Mutating a minibinder against riboflavin synthase

The target was bacterial riboflavin synthase, the enzyme that catalyzes the last step of riboflavin biosynthesis. The site combined a largely hydrophobic helix with neighboring loops, a short stretch of strand and the target's N-terminus.

Target sequence: MFTGLVEEVGTILERDGARLVVSAGRVLEDSDLGASVAVNGACLTVVERGPGRLRFDMGPETLARTALADLAAGVTVNLERPMRLGGLVGGHLVQGHVDGVGLVVDLTRQAETARLTIEWRDQALAPLLIPQGSVAVDGVSLTVARLNARDFEIMIIPHTLAATTLGGLRKGQRVNLEMDMIGKYVQRILQVEAEPQPPRGEVSRRRAERIRGPRRADTGEGSR

Starting minibinder, 64 residues: SDRRLEDLTFDEWLADEKKENGKSMREYEKLLKKKLGKKNKKKQRKVMEKVYENAMKVFLEENQ

Here is the predicted structure of the unmutated complex.
């Protein structure tokens, strides 16, 4: 579980197929072997650590379903460690399970802010985008400023431009999108509440119909 | 906010979400009213309680 408050920007040091080596300073602390790190909002598992660096092995579904397939040496990425017991609450709930890949339509600087326009590409994502709602873009918690027919707009404040990769996005670049977890659960729970209820005392039906968020324990990628 | 997620009650969590994400929470409130009825505040609350429980369960499982 993450917040979408990026802790540092790392640089890709090596990319070789599924292998990814990323520079890390602050995020390196407490990121032992087997730890999770969000890399542009995708939850990856640390498989090796060295001085100033972390290595990850990307699964086939990560490469197929995220913009991480585009990473090459010299590219920058947003890094965040998981929320810990005793950690402070901030941002919004981010699972680190990318729902789809968006396309950057435009990034326009306006004094110290910027307007970012992203096409969601997958129409199944559109109902989960809410004007003034939360969305994670490359692991950055952002507010939807405007929702259009095929894209949405975000106003990026100066702090976020300075602390993340977002100020460097270009037209045609792919970005990871994660929709608001609260929105997903609200919609799923409303669907279950509208279904006919089984007679009292039946238990096996609910076990067969899984209502769930992503599951970390089984793979480095959730069920989505 | 400066409170820890695991220390929040549902009402505290809901208040924090309304403060941090108030406009999205208002849209979810509209959806709940539409689907469950404006006057069915107990069911509306129960849906959000389940959201909180699921989110907390995922968070705690990740920190075992």
């Amino acid at each position: 579980m993450f917040t979408g408050l990026v802790e540092e920007v790392g640089t890709i040091l090596e990319r070789d197929g599924a292998r990814l080596v990323v520079s890390a300073g602050r995020v390196l602390e407490d990121s032992d072997l087997g730890a999770s790190v969000a890399v542009n909002g995708a939850c990856l598992t640390v498989v090796e650590r060295g001085p100033g660096r972390l290595r990850f092995d990307m699964g086939p579904e990560t490469l197929a379903r995220t913009a991480l397939a585009d990473l090459a040496a010299g590219v920058t990425v947003n890094l965040e460690r998981p929320m810990r017991l005793g950690g402070l609450v901030g941002g919004h709930l981010v699972q680190g399970h990318v729902d789809g890949v968006g396309l950057v339509v435009d990034l326009t600087r306006q004094a110290e802010t910027a307007r970012l326009t992203i096409e969601w590409r997958d129409q199944a994502l559109a109902p989960l985008l809410i004007p003034q709602g939360s969305v994670a873009v490359d692991g950055v918690s952002l507010t939807v400023a405007r929702l259009n027919a095929r894209d949405f707009e975000i106003m990026i404040i100066p702090h976020t431009l300075a602390a993340t990769t977002l100020g460097g996005l270009r037209k045609g670049q792919r970005v990871n999108l994660e929709m608001d977890m609260i929105g997903k659960y609200v919609q799923r729970i409303l669907q279950v509440e509208a279904e006919p209820q089984p007679p009292r005392g039946e238990v096996s039906r609910r076990r067969a119909e899984r209502i769930r968020g992503p599951r970390r324990a089984d793979t480095g990628e959730g069920s989505r | 906010s400066d409170r820890r997620l695991e220390d929040l009650t549902f009402d505290e969590w809901l208040a924090d979400e309304k403060k941090e994400n108030g406009k999205s929470m208002r849209e979810y409130e509209k959806l709940l009213k539409k689907k469950l009825g404006k006057k069915n505040k107990k069911k509306q609350r129960k849906v959000m309680e389940k959201v909180y429980e699921n989110a907390m369960k995922v968070f705690l499982e990740e920190n075992q």

The binder's second and third helices lay against the target helix running from M181 to E193. Its N-terminal loop and the end of helix 3 met the target loop around L85 and G86. The effect of every mutation was judged from predictions, so structures and outcomes alike were computed rather than measured. Each trial was made from the best design so far, the incumbent, and compared with it.

1. K23→H and Y28→F, both in helix 2, together ranked far worse than the start. K23 had hydrogen-bonded to target Q132, while Y28 had rested against I130 and I182 and hydrogen-bonded to D180 and the backbone of G183. The variant could not be placed reliably on the target. Losing those polar bonds may have mattered, but neither mutation could be blamed alone.

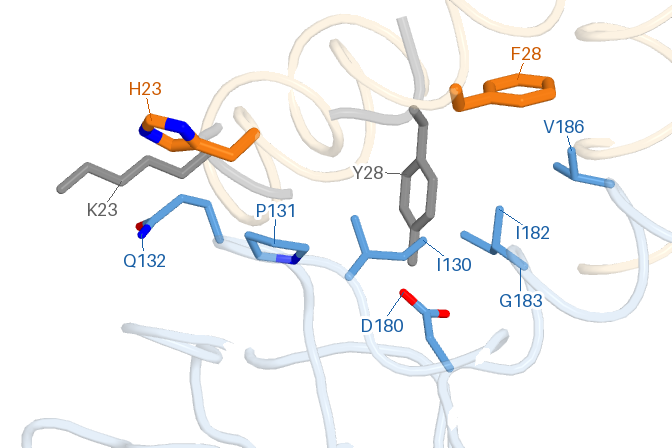
Y28→F and K23→H near target I130, Q132, D180 and G183, with old side chains in gray, new ones in orange and target residues in blue. Each close-up shows one of several predicted models, with close polar atoms joined by dashes; a bond that most other predictions lack is treated as absent in the text.

2. E27→L left the ranking about where it was. Glutamate and leucine both touched target I130 from helix 2, suggesting that a fully nonpolar side chain added little there. Binder N21 gained a hydrogen bond to target D180, and binder S24 lost contact with G133. The start remained the incumbent.

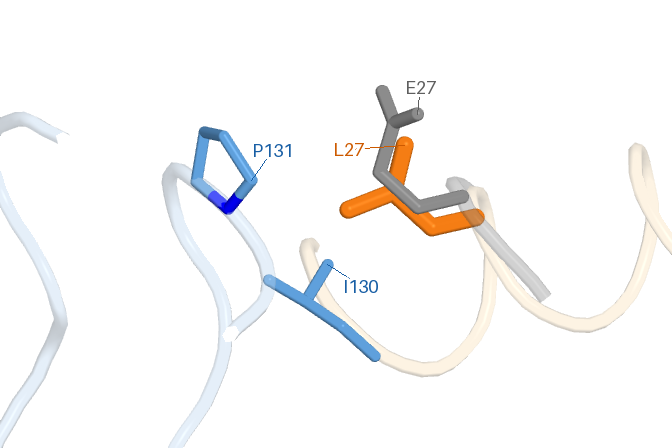
E27→L beside target I130 and P131.

3. E6→D, in the N-terminal loop, made no appreciable difference. The shorter acid stayed against target L85 but lost the hydrogen bond to the G86 backbone, while binder F59 picked up target M1. That bond seemed dispensable in this setting, and the mutation was not kept.

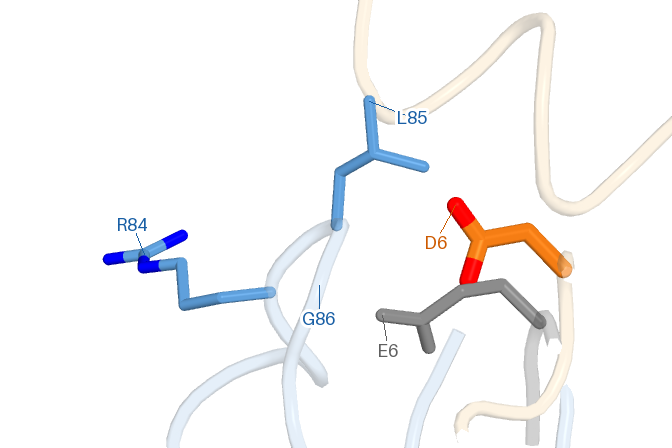
E6→D beside target R84, L85 and G86.

4. L31→I and A55→V gave a far better predicted binder, which became the incumbent. In helix 2, L31 had leaned on target L190, whereas I31 only grazed I130, V186 and L190. In helix 3, position 55 went from faint contacts with target M1, L93 and M181 to faint ones with L93, M181 and Y185. The binder also shifted: its V58 reached target M181, F59 reached M1, and E62 hydrogen-bonded to Q95, while L5 left M83 and F59 left R84. The gain may have come from this reseating, though the two mutations' shares could not be separated.

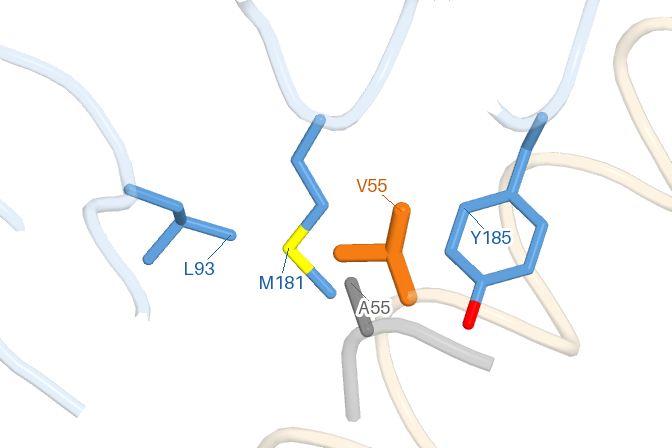
A55→V among target L93, M181 and Y185.

5. With Y28→F and K35→F in helix 2, the design ranked worse. F28 kept the ring against target I130, I182 and G183 but, lacking a hydroxyl, lost the hydrogen bonds to D180 and the G183 backbone. F35 retained the lysine's contact with target L190 and added A194, and in the shifted pose binder V55 met Y185. The extra nonpolar contact may not have repaid the lost bonds, although either mutation could have been responsible.

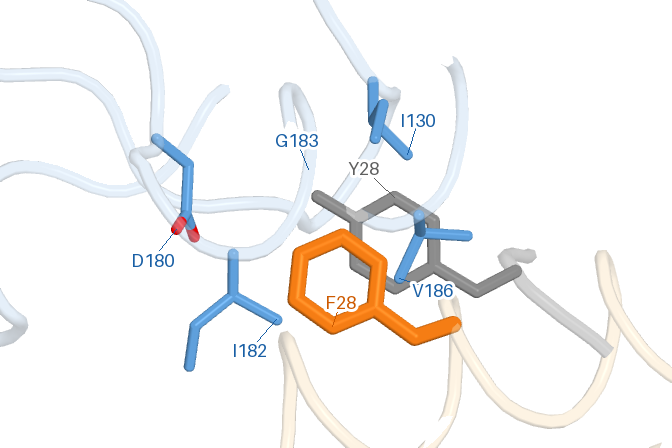
Y28→F among target I130, D180, I182, G183 and V186.

6. M48→L ranked about level with the incumbent and was not kept. The methionine in helix 3 had only brushed target I182 and V186, and leucine made no consistent contact. The pose moved, but this position appeared peripheral to the interface.

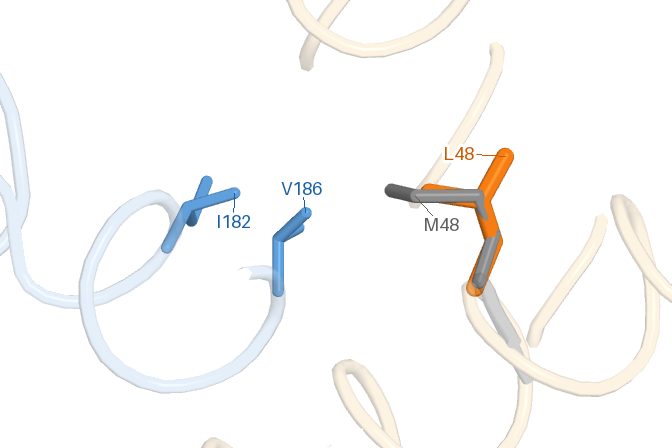
M48→L near target I182 and V186.

7. N63→I, at the end of helix 3, ranked better and was carried forward. Asparagine had touched target L85, and isoleucine touched both L85 and M1, two nonpolar neighbors that plausibly suited it. As the pose adjusted, binder E27 gained target P131, V55 gained Y185, and F59 exchanged L85 for L93. The improvement came despite binder V58 leaving M1 and Y28 losing its hydrogen bond to D180.

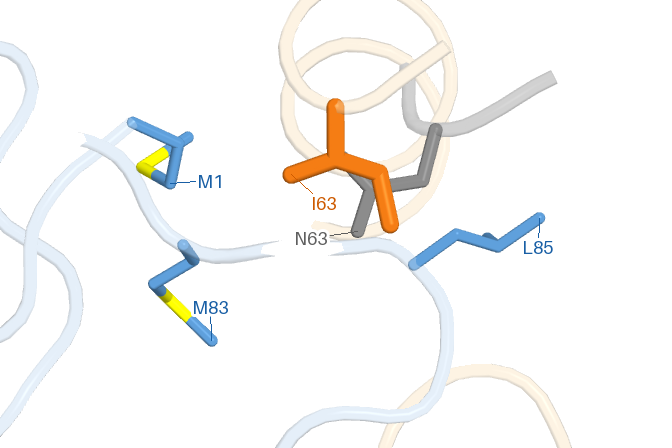
N63→I beside target M1, M83 and L85.

8. K35→L produced a far poorer predicted binder. Lysine had lain against target L190, which leucine scarcely reached. Binder Y28 regained its bond to D180 but lost V186, and binder E27 lost P131. Lysine has a long hydrocarbon stem beneath its charge, and that reach may have served better than a shorter, branched side chain, although the contacts only partly explained so large a drop.

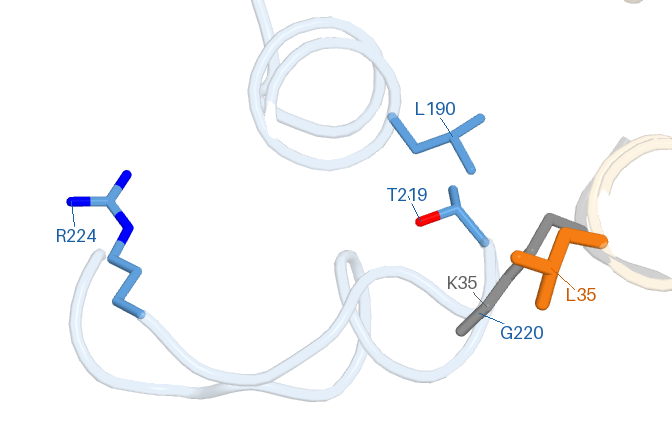
K35→L with target L190, T219, G220 and R224.

9. V58→A was roughly neutral, and the incumbent stood. Valine in helix 3 had rested on target M181, while alanine only skimmed M1, M181 and Y185. Binder E27 also lost target P131. Apparently neither contact was essential.

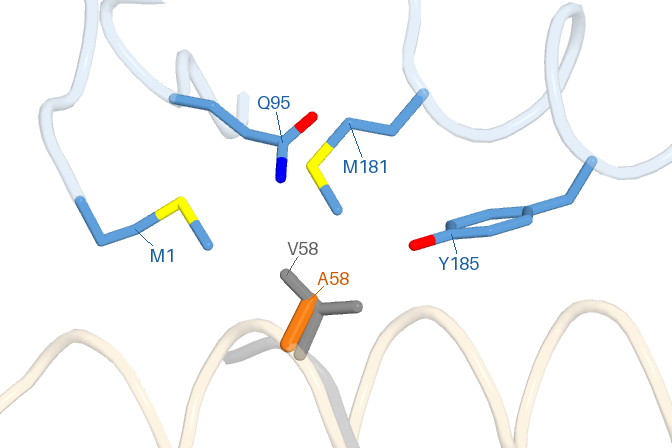
V58→A among target M1, Q95, M181 and Y185.

10. After L32→G, the design ranked far worse. Removing the side chain nearly erased this position's contact with target L190. Binder I31 moved onto L190, and L36 and V47 reached target E193, while E27 lost P131. The likely costs were a gap in the hydrophobic interface and a less stable helix 2, since glycine's flexible backbone disfavors helices.

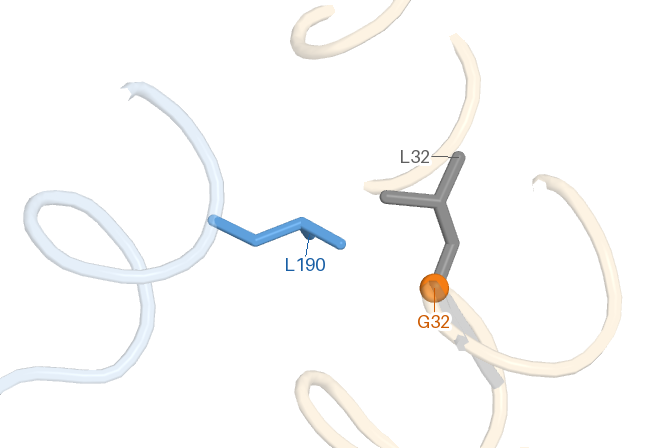
L32→G beside target L190, with the old binder laid onto the new pose.

11. K43→Q and E62→S, both in helix 3, ranked worse as a pair. Neither residue at 43 held a consistent target contact. At 62, serine still touched target M1 but lost glutamate's hydrogen bonds to the M1 backbone and Q95. Binder V58 gained M1, while E27 lost P131 and F59 lost L93. Serine's short reach was the more visible explanation, but it was not tested alone.

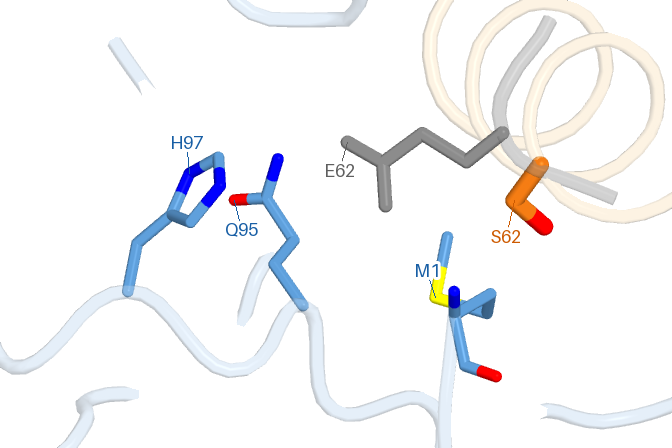
E62→S near target M1, Q95 and H97.

12. N54→L made a poorer predicted binder. Asparagine in helix 3 had sat against target Y185, and leucine kept that contact and added I189. Such added hydrophobic contact would ordinarily look favorable, so the contacts did not explain the result.

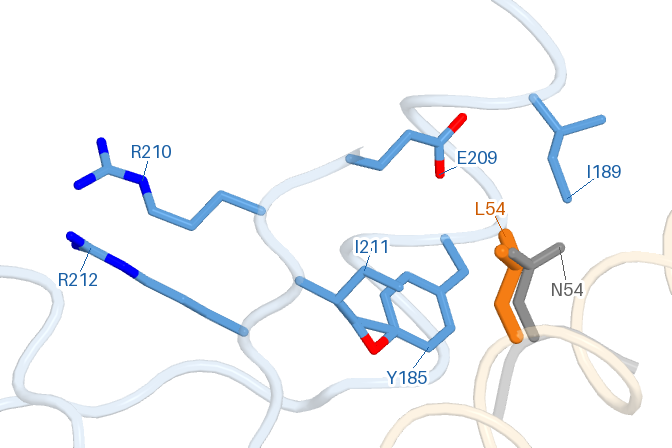
N54→L with target Y185, I189 and E209 through R212.

13. V55→T ranked worse. Valine had nestled against target M181 and Y185, whereas threonine made only glancing contact with them and L93. Binder V51 lost I189, and a new salt bridge from binder K43 to target E193 did not compensate. Threonine is about valine's size but replaces a methyl with a hydroxyl, which suggested that this spot preferred a nonpolar group.

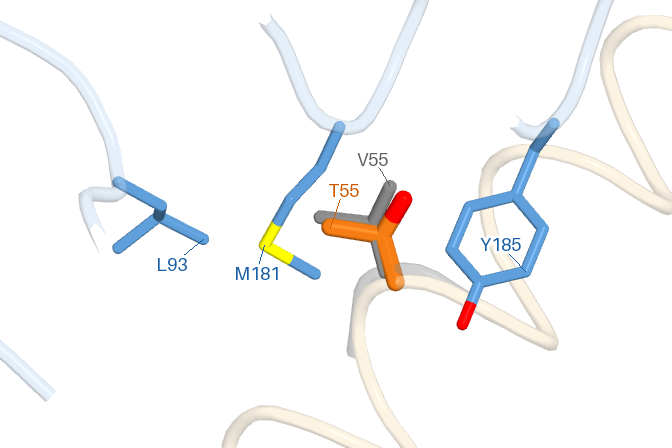
V55→T among target L93, M181 and Y185.

14. R4→P yielded a better predicted binder and the next incumbent. Arginine had touched target G86, and proline touched both G86 and L88. The pose shifted, and binder E62 lost its hydrogen bond to the target M1 backbone. Proline's ring may have helped by offering L88 a compact nonpolar surface while stiffening the binder's N-terminal loop.

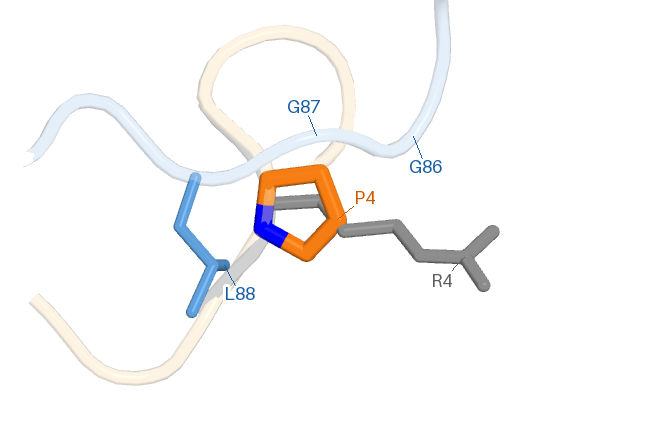
R4→P beside target G86, G87 and L88.

15. N54→Y ranked below the incumbent. Like leucine earlier, tyrosine kept asparagine's contact with target Y185 and added I189, and this time binder V47 lost target L190. The cause remained unclear, but two larger, more hydrophobic residues had now reached I189 from here and both had ranked worse.

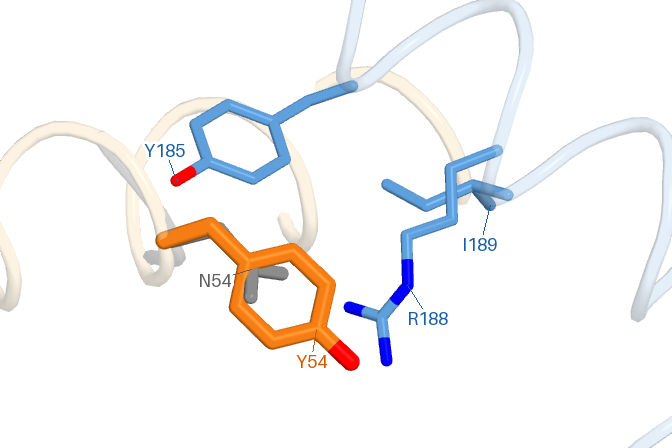
N54→Y near target Y185, R188 and I189.

16. E6→D, tried on the incumbent carrying P4, ranked worse. Aspartate kept the hydrogen bond to the target G86 backbone but lost L85, the reverse of trial 3. The binder shifted, its L5 gaining target V89 and its V58 gaining Y185. The two trials together suggested that touching L85 mattered more than the bond, and showed that a mutation's effect could depend on the surrounding design.

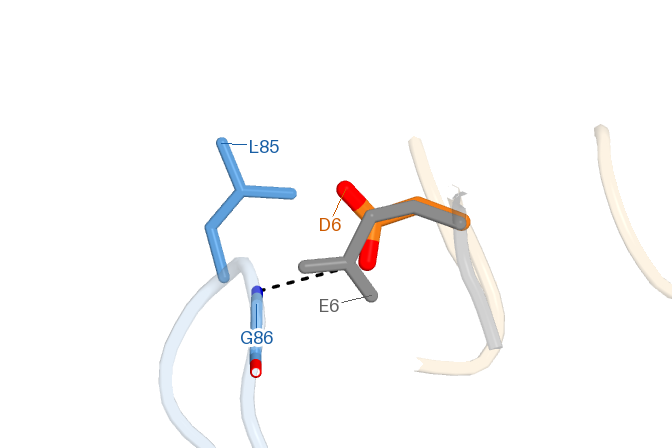
E6→D beside target L85 and G86.

17. Combining L5→S with L32→H gave a far poorer predicted binder. L5 in the loop had contacted target L93, and L32 in helix 2 had contacted L190. No dependable placement emerged for the variant, so its contacts could not be read. Putting polar residues at two separate hydrophobic contacts probably undermined the interface, though the share of each was unknown.

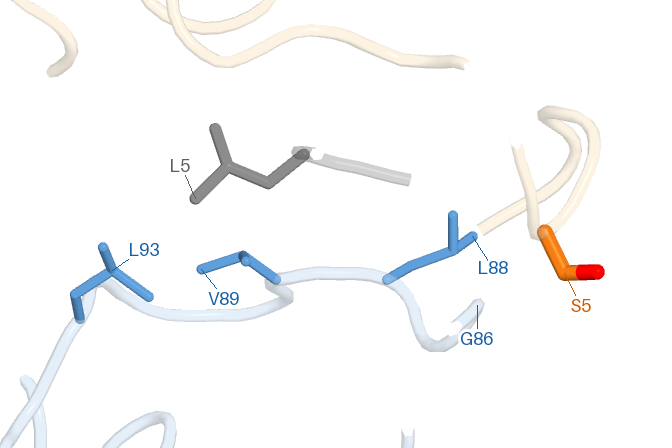
L5→S near target G86, L88, V89 and L93, with the variant laid onto the earlier design's pose.

18. N54→K with I63→N ranked worse. Lysine preserved the contact with target Y185. I63 had by now spanned target M83, R84 and L85, of which asparagine kept only L85. Binder F59 gained L85, and P4 lost L88. Reduced coverage of the target loop fit the preference for isoleucine in trial 7, but other replacements of N54 had also ranked worse, so both mutations may have contributed.

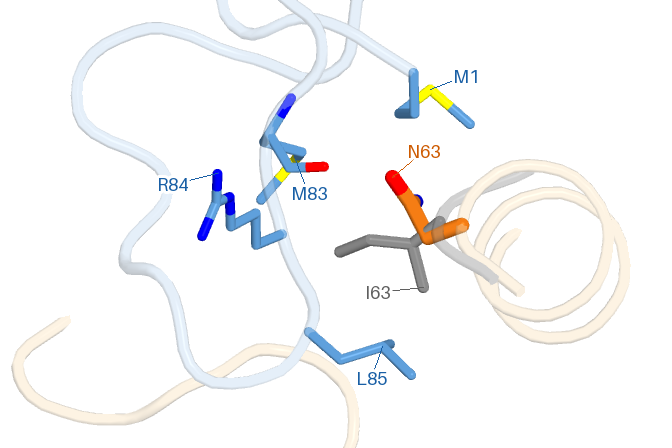
I63→N beside target M1, M83, R84 and L85.

The best design overall was the incumbent from trial 14, carrying R4→P, L31→I, A55→V and N63→I. It ranked far better than the start, and its interface was predicted with confidence.

Final sequence: SDRPLEDLTFDEWLADEKKENGKSMREYEKILKKKLGKKNKKKQRKVMEKVYENVMKVFLEEIQ

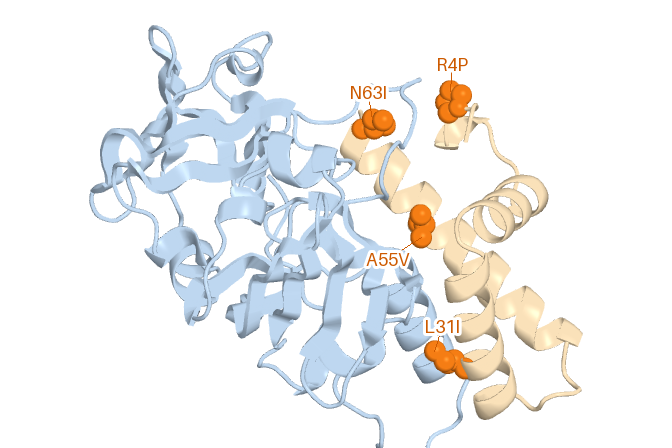
The whole final complex, with the target in pale blue, the binder in pale orange and side chains that differ from the start as orange spheres.

Along the target helix, the predictions favored well-fitted nonpolar contact: binder L32 and the long side chain of K35 against target L190, and valine at 55 against M181 and Y185. I31 arrived with V55 and was never assessed alone. Binder Y28 covered target I130, I182 and V186 and hydrogen-bonded to the G183 backbone, although the case for its hydroxyl rested on paired mutations. Binder V51 and the salt bridge from K50 to target E193 also belonged to this surface but went untested.

At the target loops, the predictions favored proline at binder position 4 beside L88, isoleucine at 63 across M83 to L85, and glutamate at 6, long enough to stay on L85. Paired mutations gave weaker support for keeping binder L5 against target L93 and E62 within hydrogen-bonding reach of Q95. Binder positions 27, 48 and 58 each tolerated the one replacement tried.

The predictions disfavored glycine at 32, leucine at 35, threonine at 55, and leucine or tyrosine in place of N54. They rewarded hydrophobic side chains only at particular positions, and touching more of the target did not by itself make a better predicted binder.